Mutating an antibody Fv against the truncated hemoglobin GlbO

The surface that the antibody covered on GlbO, a group 2 truncated hemoglobin, comprised a histidine-bearing loop, the charged helical stretches around it, and a hydrophobic patch on a helix near the C-terminus. Every structure and every change in binding described here was computed, not measured.

Target: MSQMSVEELYEHLGEDQLQRLIAAFYSRVKSDDILRPMYPADDFSGAEYRLKEFLVYRLGGPQRYLEERGHPALRMRHAPFAIDQSARDRWIELMNQAMLEVDLPTEAAEILKSFFDQMATFLINRAG

Starting design: VH: EVQLVQSGAEVKKPGASVKVSCKASGYTFTIYFMHWVRQAPGQGLEWIGGIYPGVGRTFYRRKFQGRVTMTADTSTSTVYMELSSLRSEDTAVYYCARGDEFTEFNMHYWGQGTLVTVSS VL: DVQVTQSPSSLSASVGDRVTITCRSSQSISNGYLFNFLSWYLHKPGKAPQLLIYEVSKRASGVPDRFSGSGSGTDFTLTISSLQPEDFATYYCQQFEKNQGTFGQGTKVEIK

Predicted structure:
């Protein structure tokens, strides 16, 4: 079987697996000294929902994210936050831990790691 | 390889409508925003609007609201731009263009252009 | 709507010259350091436009390093460090704001 594309992952993982992944990630963000201050304390479930819906859309699932929010506009939506290399690295570290916790299939995890690496790097908006 | 292939040139009379197509290949059609841009003779580039093909959500430049309709057919990976109530100043080359992976605003891939001529 | 104004409207230059084109936006949405979807395009007659620079200063894939972009706030610059014969074209800046794209009026670069 040829290597899956990132846009095929929703079909293989499903909504519930993606929800568990994102929940595991956000449980770690809640106690993280670098990332926690970047999120409003009273809107954590909103941030969790938005990231999950964005991933569902990007991985080839239902496009509720676009219906609700329009343009993804990732740069624009992250502009208020100071995202430097250390924030990017911590985001990746916590996401990798979440992927291990929910025990994603090996091929899907490798594809997601590459996708997350590219996306997190794209969102850096401070030199350091 | 990402490719955008547009329909052929059109000649129309004032008051008519034109529908230009843009067939996409080499990528997942439903994920990426598709722009439409035009250039009238002797003029600069002008953004018209765009569409997310999977859900049909459109964004139009204010000046074209009410005259432009963008649609998509996911079964053929094709977007359409229809411009109604044509005037001579709508004579232009019309381009479709697609954004990059993480930003919809960078028009990195372009169709070859479709000349639309509006004359009496 | 954001207005985007380029300067100059046209210029003539020789091969090897340094060329500078400026772009001014009528306003900035949030602040100049975080929110800048300003791009530069090259357009030759009979061809599709080509993305040169995105996000003020990032060179698109395949674009020679003689092209560079800079700026912040409302003022932005495209620089061609050593003009080549193939750089004869019209250059456009574009800014996206509030789901609207706005091109500058263009700068025609003629080689003499």
């Amino acid at each position: 079987m040829s290597q899956m594309s990132v846009e095929e992952l929703y079909e293989h993982l499903g909504e519930d697996q993606l929800q568990r992944l994102i929940a595991a990630f956000y449980s770690r963000v809640k106690s993280d000294d670098i990332l926690r201050p970047m999120y409003p304390a009273d809107d954590f479930s909103g941030a969790e929902y938005r990231l999950k819906e964005f991933l569902v859309y990007r991985l080839g699932g239902p496009q509720r994210y676009l219906e609700e929010r329009g343009h993804p506009a990732l740069r624009m939506r992250h502009a208020p936050f100071a995202i430097d290399q250390s924030a990017r690295d911590r985001w990746i570290e916590l996401m990798n831990q979440a992927m291990l916790e929910v025990d994603l299939p090996t091929e899907a995890a490798e594809i997601l790691k590459s996708f997350f690496d590219q996306m997190a790097t794209f969102l850096i908006n401070r030199a350091g | 390889e990402v490719q955008l292939v547009q329909s052929g040139a059109e000649v129309k009379k004032p008051g008519a409508s034109v529908k230009v197509s843009c067939k996409a290949s080499g990528y997942t059609f439903t994920i990426y925003f598709m722009h439409w841009v035009r250039q009238a003779p002797g003029q600069g580039l002008e953004w018209i609007g765009g569409i997310y093909p999977g859900v049909g959500r459109t964004f139009y430049r204010r000046k074209f609201q009410g005259r432009v309709t963008m649609t998509a057919d996911t079964s053929t990976s094709t977007v359409y731009m229809e411009l109604s109530s044509l005037r001579s100043e709508d004579t232009a080359v019309y381009y479709c263009a697609r954004g990059d992976e993480f930003t919809e605003f960078n028009m990195h891939y372009w169709g070859q252009g479709t000349l639309v001529t509006v004359s009496s | 709507d954001v207005q985007v104004t380029q300067s100059p409207s046209s210029l003539s230059a020789s091969v090897g010259d340094r060329v500078t084109i400026t772009c001014r936006s009528s306003q900035s949405i949030s602040n100049g350091y975080l929110f800048n979807f300003l791009s530069w395009y090259l357009h030759k007659p009979g061809k599709a436009p080509q993305l040169l620079i995105y996000e003020v200063s990032k060179r698109a894939s395949g674009v020679p390093d003689r092209f560079s972009g800079s700026g912040s706030g409302t003022d932005f610059t495209l620089t061609i460090s050593s003009l080549q014969p193939e750089d004869f074209a019209t250059y456009y800046c574009q800014q996206f704001e509030k789901n609207q794209g706005t091109f500058g009026q263009g700068t025609k670069v003629e080689i003499k």

Residues are numbered sequentially along each chain. At the start, heavy-chain Phe33, Tyr52, Phe59 and Phe105 gathered around target His71, and heavy-chain Phe102 lay against target Phe115, Gln118, Met119 and Phe122. Salt bridges joined heavy-chain Glu101 to target Arg58 and light-chain Glu55 to target Arg75.

The first mutant, light-chain Lys98Glu/Asn99Glu in CDR-L3, came out ahead of the start in the prediction. Position 98 had no stable contact before or after, and Glu99 only grazed target His71, where Asn99 had rested. Heavy-chain Glu101 gained packing against target Arg58, while heavy-chain Glu104 lost its hold on His71. These contacts hardly explained the gain, though added negative charge may have suited an arginine-bearing site. Both mutations were kept.

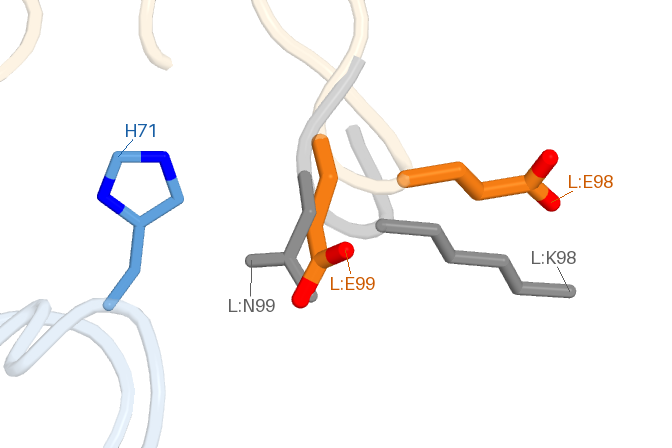
Light-chain Lys98Glu/Asn99Glu beside target His71, with old side chains gray, new ones orange and target residues blue. These views use one predicted model apiece and draw its polar contacts as dashes; the text counts only contacts that most of the models share.

With heavy-chain Phe59Arg/Glu101Arg, predicted binding was far weaker than for the best design so far. Phe59 had covered target Gly70 and His71, and Glu101 had paired with target Arg58. The mutant could not be placed reliably. Repulsion between the new Arg101 and target Arg58 was a plausible cause, but could not be separated from the loss of the ring.

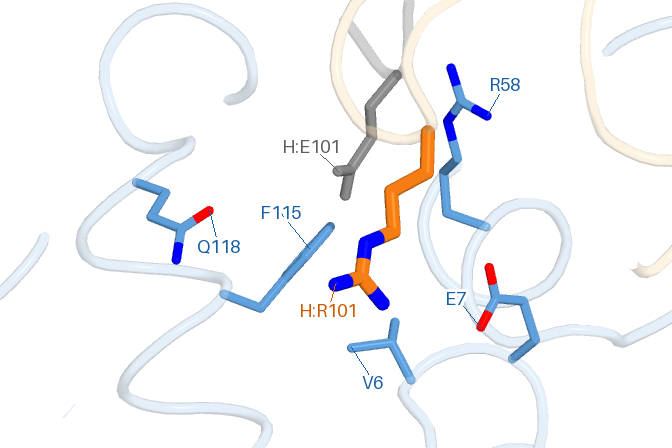
Heavy-chain Glu101Arg with target Glu7, Arg58 and Phe115.

Computed binding went up with heavy-chain Arg57Lys and light-chain Glu97Asp, and both were carried forward. In CDR-H2, Arg57 had by now only brushed the target, whereas Lys57 hydrogen-bonded to the backbone of target Leu66 and Glu67. These lie near a helix end, where exposed carbonyls can welcome a positive donor. Light-chain position 97 stayed out of contact, but its neighbor Glu98 now met target Met76, and heavy-chain Glu104 returned to target His71.

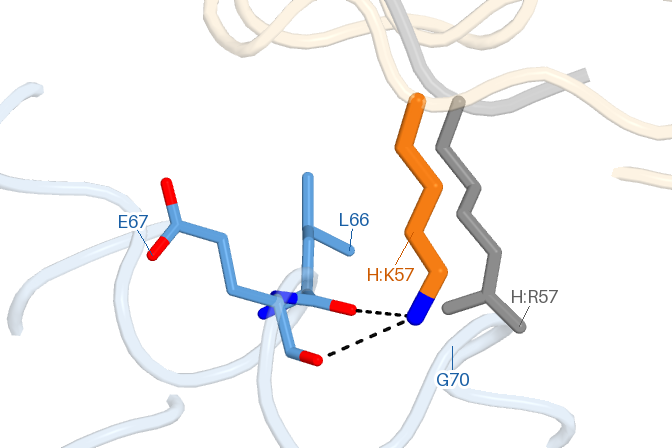
Heavy-chain Arg57Lys with target Leu66, Glu67 and Gly70.

Heavy-chain Lys57Val/Glu101Phe/Glu104Gln scored below the best design so far. Valine could not supply the lysine's hydrogen bonds. In CDR-H3, Phe101 lay against target Val6, Arg58 and Phe115 but gave up the salt bridge, and Gln104 lost the glutamate's contacts with target His71 and Ala73. Heavy-chain Ile31 also came away from target Tyr57 and Arg58. The new packing apparently did not repay these losses.

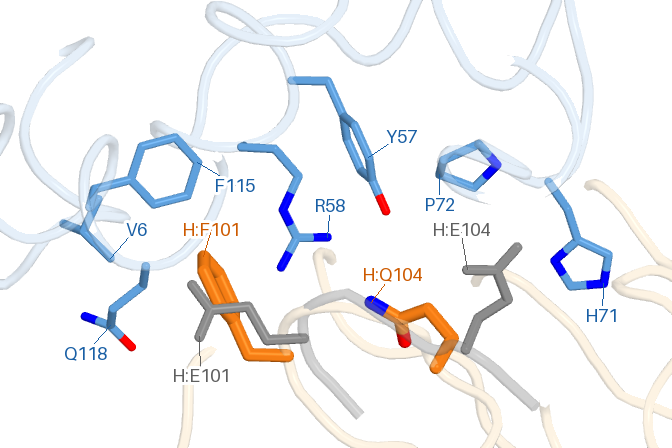
Heavy-chain Glu101Phe/Glu104Gln with target Tyr57, Arg58, His71 and Phe115.

Predicted affinity fell sharply with heavy-chain Val55Phe alone. The CDR-H2 valine had nestled against target Gln63, Leu66 and Glu67. Phenylalanine packed only against Glu67, with a backbone hydrogen bond to Gln63, and heavy-chain Lys57 lost its bond to the Glu67 backbone. The ring was probably too bulky to sit close against this helix.

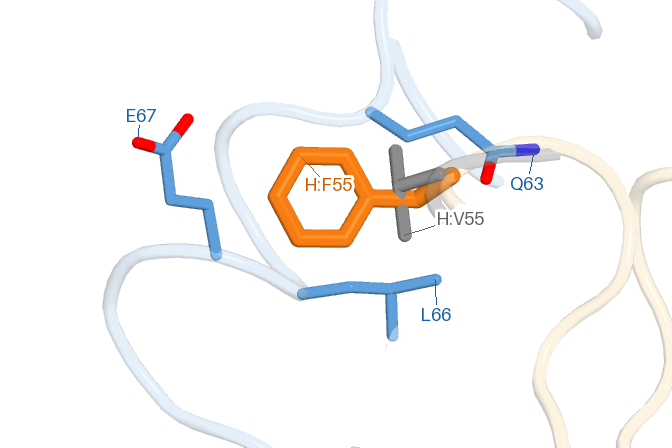
Heavy-chain Val55Phe with target Gln63, Leu66 and Glu67.

The mutant heavy-chain Tyr52Phe/Phe102Ile/Thr103Leu came out behind in the prediction. Phe52 still lay against target Leu66 and His71 but lacked the hydroxyl to bond with the histidine. Ile102 and Leu103 left the patch around target Phe122, the former for target Tyr57 and Arg58 and the latter for target Phe54, and the antibody shifted. Either the missing bond or the vacated patch could have been responsible.

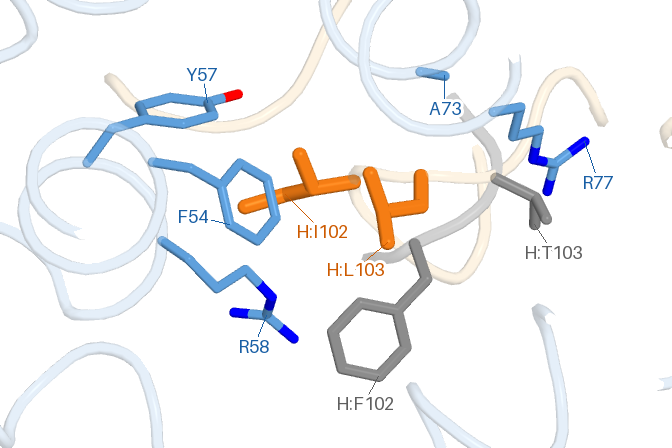
Heavy-chain Phe102Ile/Thr103Leu with target Phe54, Tyr57 and Arg58, the old binder laid onto the new pose.

Heavy-chain Thr28Met/Tyr52His made predicted binding much weaker. Met28 touched target Glu7 as threonine had, while His52 kept target Leu66 but lost both packing and hydrogen bonding with target His71. The binding orientation changed, and heavy-chain Glu104 and Phe105 lost contacts with the same target loop. This pointed to position 52, although that mutation was not tested alone.

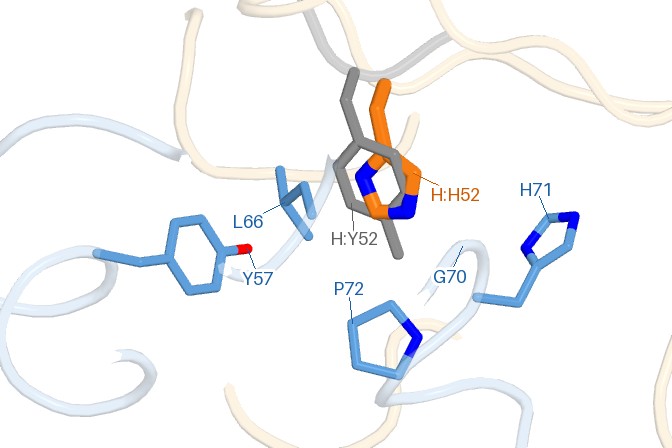
Heavy-chain Tyr52His with target Leu66, His71 and Pro72.

Heavy-chain Lys57Val with light-chain Asp97Leu scored far below the best design so far. No dependable complex emerged. Valine removed the donor for the backbone of target Leu66 and Glu67, but an earlier mutant containing it had still docked. Asp97Leu may therefore have added harm, perhaps through the shape of CDR-L3, since the aspartate had no lasting target contact.

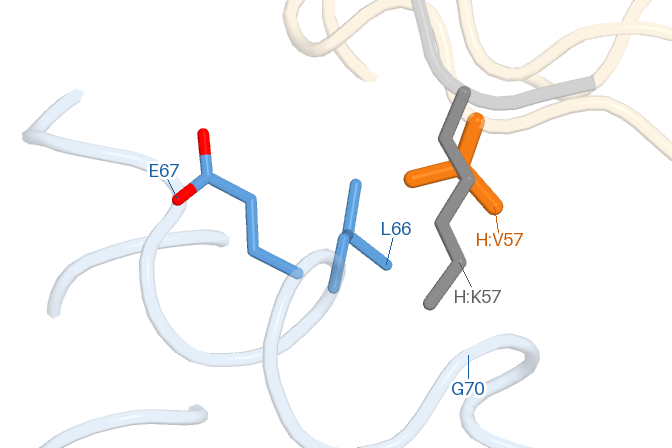
Heavy-chain Lys57Val laid onto the earlier design's pose, with target Leu66, Glu67 and Gly70.

Computed binding was essentially unchanged by heavy-chain Phe102Trp/Phe105Asn. Tryptophan kept the phenylalanine's partners on the hydrophobic patch and added target Leu74, while Asn105 gave up the contact with target His71. A gain may have offset a loss, or both mutations may have been neutral. Neither was kept.

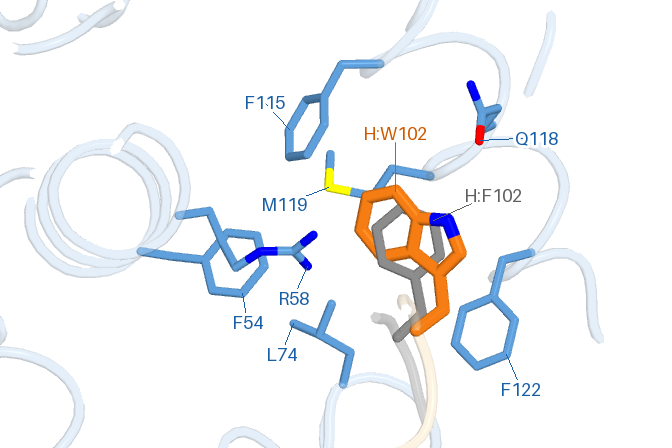
Heavy-chain Phe102Trp with target Leu74, Phe115, Met119 and Phe122.

For heavy-chain Val55Gly/Phe59Met with light-chain Asp97Glu, predicted affinity fell steeply. Val55 had fitted against the helix at target Leu66 and Glu67, and Phe59 against target His71; the mutant's placement was too uncertain to read contacts from. The light-chain mutation merely restored the starting residue, so suspicion fell on CDR-H2, which had lost one side chain and traded a ring for a flexible chain.

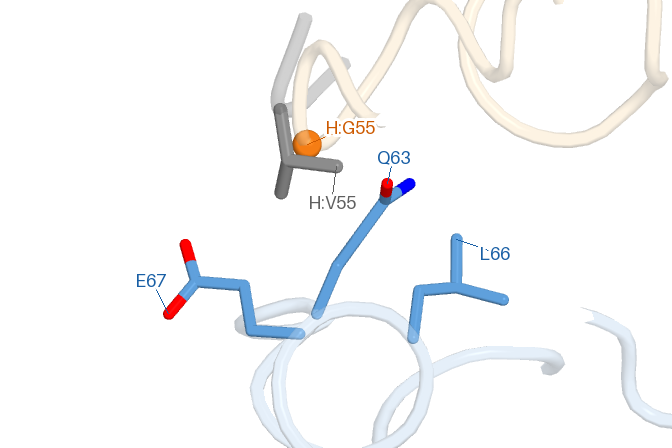
Heavy-chain Val55Gly laid onto the earlier design's pose, with target Gln63, Leu66 and Glu67.

Light-chain Leu34Asn in CDR-L1 gave stronger predicted binding and became the best design so far. The leucine had touched target Asn125 and Arg126 at the start but no longer had a regular partner, and asparagine found none either. The contacts did not explain the gain; a polar residue may simply have suited this loop better.

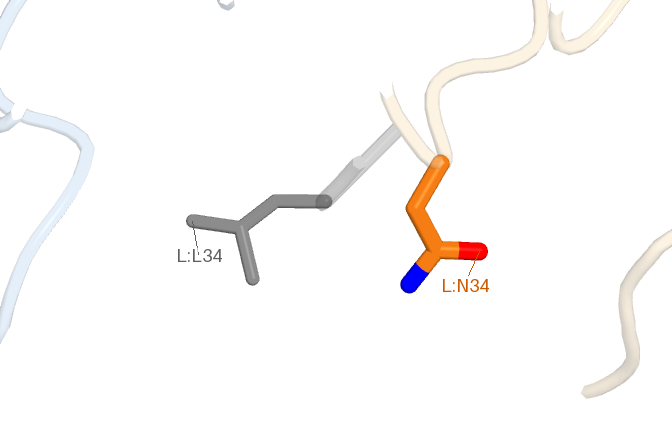
Light-chain Leu34Asn, the old binder laid onto the new pose, with no target residue near enough to draw.

Computed binding went down with heavy-chain Phe59His and light-chain Tyr33His. His59 stayed against target His71 and even added a hydrogen bond to it. Light-chain Tyr33 had spanned target Ala79 and Pro80, whereas histidine reached only the proline. The new bond seemed not to make up for having smaller, more polar rings.

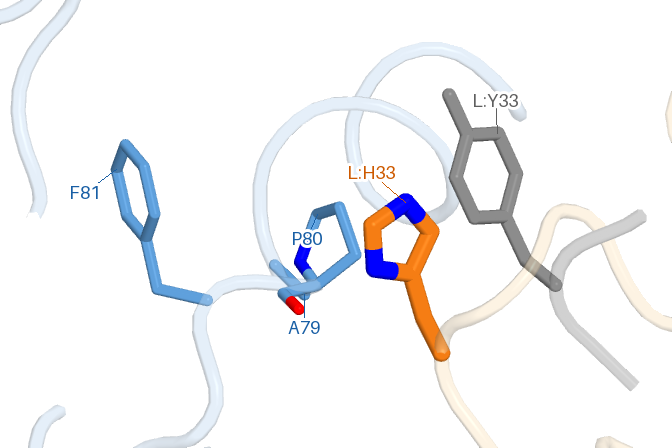
Light-chain Tyr33His with target Ala79, Pro80 and Phe81.

Heavy-chain Lys57Tyr with light-chain Glu98Met came out far behind in the prediction. Tyrosine leaned on target Leu66 and Glu67 without the lysine's bonds to their backbone. Met98 retained a backbone hydrogen bond to target His71 but moved from target Met76 to Ala73. The result fitted a need for a positive donor at heavy-chain position 57, though losing the glutamate may also have mattered.

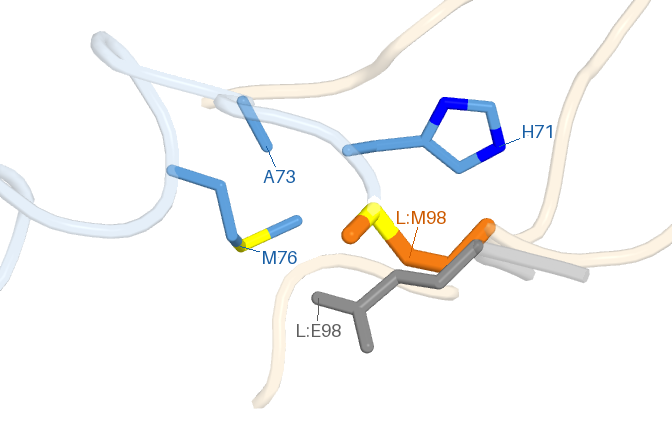
Light-chain Glu98Met with target His71, Ala73 and Met76.

Predicted binding was far weaker for heavy-chain Thr30Ile/Phe102Tyr. Position 30 kept its hydrogen bond to target Gln63, which came from the backbone. Tyr102 bonded to target Gln118 and still touched Met119, but lost target Leu74, Phe115 and Phe122. Since the larger tryptophan had fitted there, the hydroxyl was a likelier problem than size, perhaps drawing the ring off the patch.

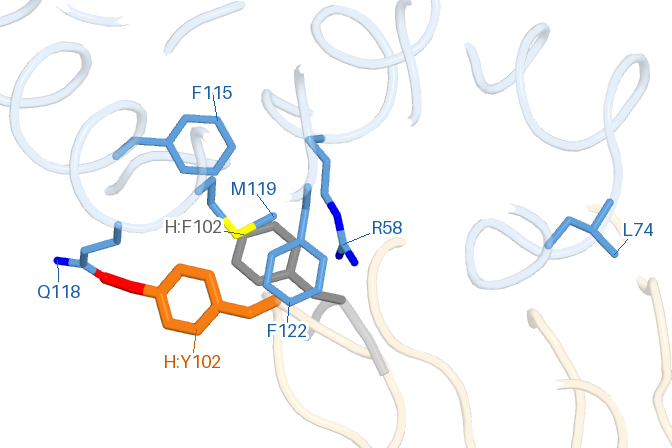
Heavy-chain Phe102Tyr with target Phe115, Gln118, Met119 and Phe122.

Heavy-chain Thr30His/Ile31Ser in CDR-H1 scored far below the best design so far. Thr30 had bonded to target Gln63, and Ile31 had lain against target Glu7, Tyr57 and Arg58. The mutant gave no trustworthy arrangement. Serine was probably too small and polar to replace that packing, although the histidine could have contributed.

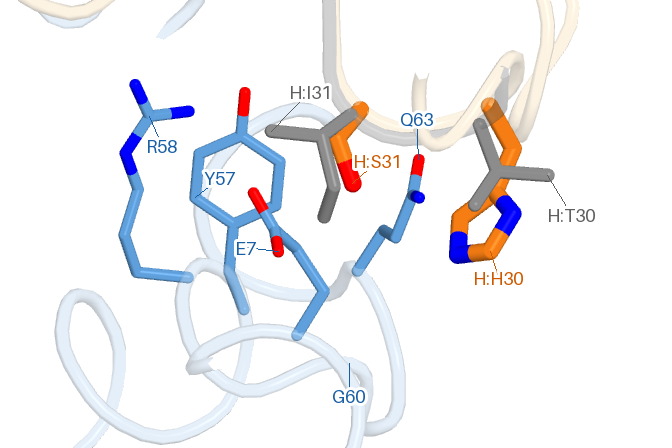
Heavy-chain Thr30His/Ile31Ser with target Glu7, Tyr57, Arg58 and Gln63.

Predicted affinity rose with heavy-chain Lys57Arg and light-chain Leu38Phe/Gln100Val, and all were kept. Arginine bonded to the backbone of target Leu66 and Glu67 just as lysine had, and neither light-chain position held a target contact before or after. Nearby, light-chain Asn31 gained a hydrogen bond to the backbone of target Met76, and the backbone bond to target His71 passed from light-chain Glu98 to Glu99. The light-chain loops may have settled differently, but no single mutation could be credited.

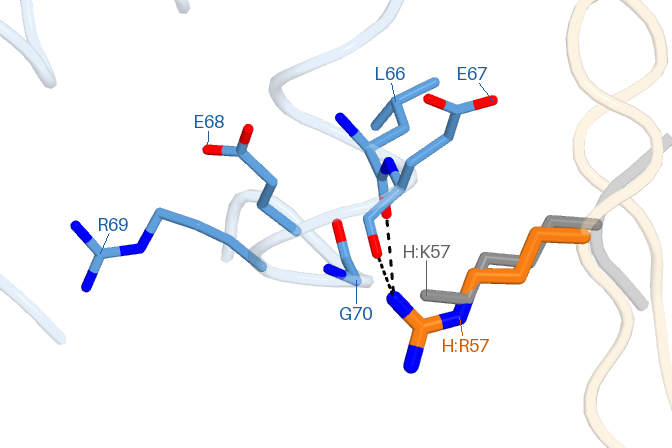
Heavy-chain Lys57Arg with target Leu66, Glu67 and Gly70.

With heavy-chain Tyr52Leu/Phe59Val and light-chain Tyr33Ser, computed binding went down a long way. The heavy-chain rings had enclosed target His71, and the light-chain tyrosine had covered target Ala79 and Pro80. The prediction found no settled position for the mutant, plausibly because so much aromatic surface had gone at once.

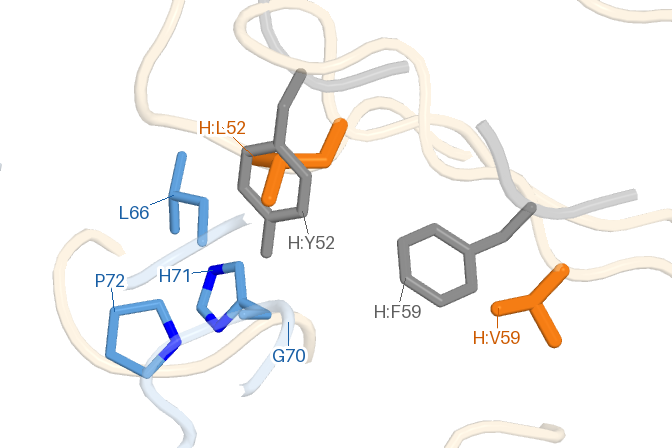
Heavy-chain Tyr52Leu/Phe59Val with target Leu66, Gly70, His71 and Pro72.

The best design overall carried light-chain Leu34Asn/Leu38Phe/Glu97Asp/Lys98Glu/Asn99Glu/Gln100Val, with the heavy chain back at its starting sequence. Its predicted binding was far stronger than that of the start, and its interface was modelled with confidence.

Final design: VH: EVQLVQSGAEVKKPGASVKVSCKASGYTFTIYFMHWVRQAPGQGLEWIGGIYPGVGRTFYRRKFQGRVTMTADTSTSTVYMELSSLRSEDTAVYYCARGDEFTEFNMHYWGQGTLVTVSS VL: DVQVTQSPSSLSASVGDRVTITCRSSQSISNGYNFNFFSWYLHKPGKAPQLLIYEVSKRASGVPDRFSGSGSGTDFTLTISSLQPEDFATYYCQQFDEEVGTFGQGTKVEIK

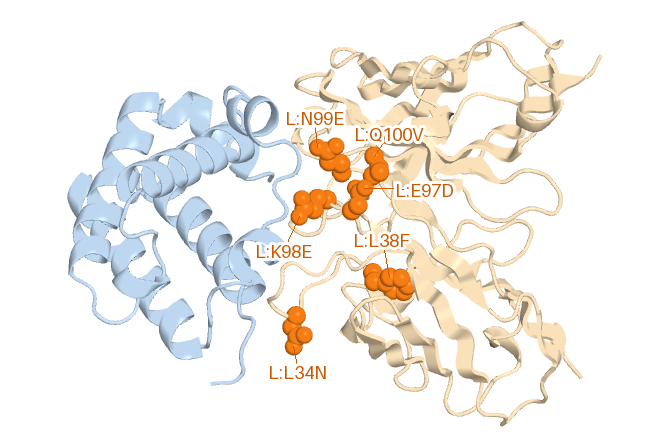
The whole final complex, target pale blue and binder pale orange, with side chains that differ from the start as orange spheres.

The predictions favored an aromatic enclosure for target His71, notably heavy-chain Tyr52, with its hydroxyl, and Phe59. Along the helix at target Leu66 and Glu67, they favored a compact valine at heavy-chain position 55 and lysine or arginine at 57. Target Arg58 was best served by heavy-chain Ile31 for packing and Glu101 for charge, and the hydrophobic patch by phenylalanine, or possibly tryptophan, at heavy-chain position 102. Every gain included light-chain mutations at or beyond the rim of the interface, leaving an acidic CDR-L3 beside target His71 and Met76 and the CDR-L1 aromatics spread from target Ala73 to Pro80.

The predictions disfavored a bulky ring at heavy-chain position 55 and, on the less certain evidence of combined mutations, loss of the native charge at heavy-chain 57 or 101 and smaller or more polar replacements for most contacting rings. A new hydrogen bond gained at the cost of packing was generally a poor trade.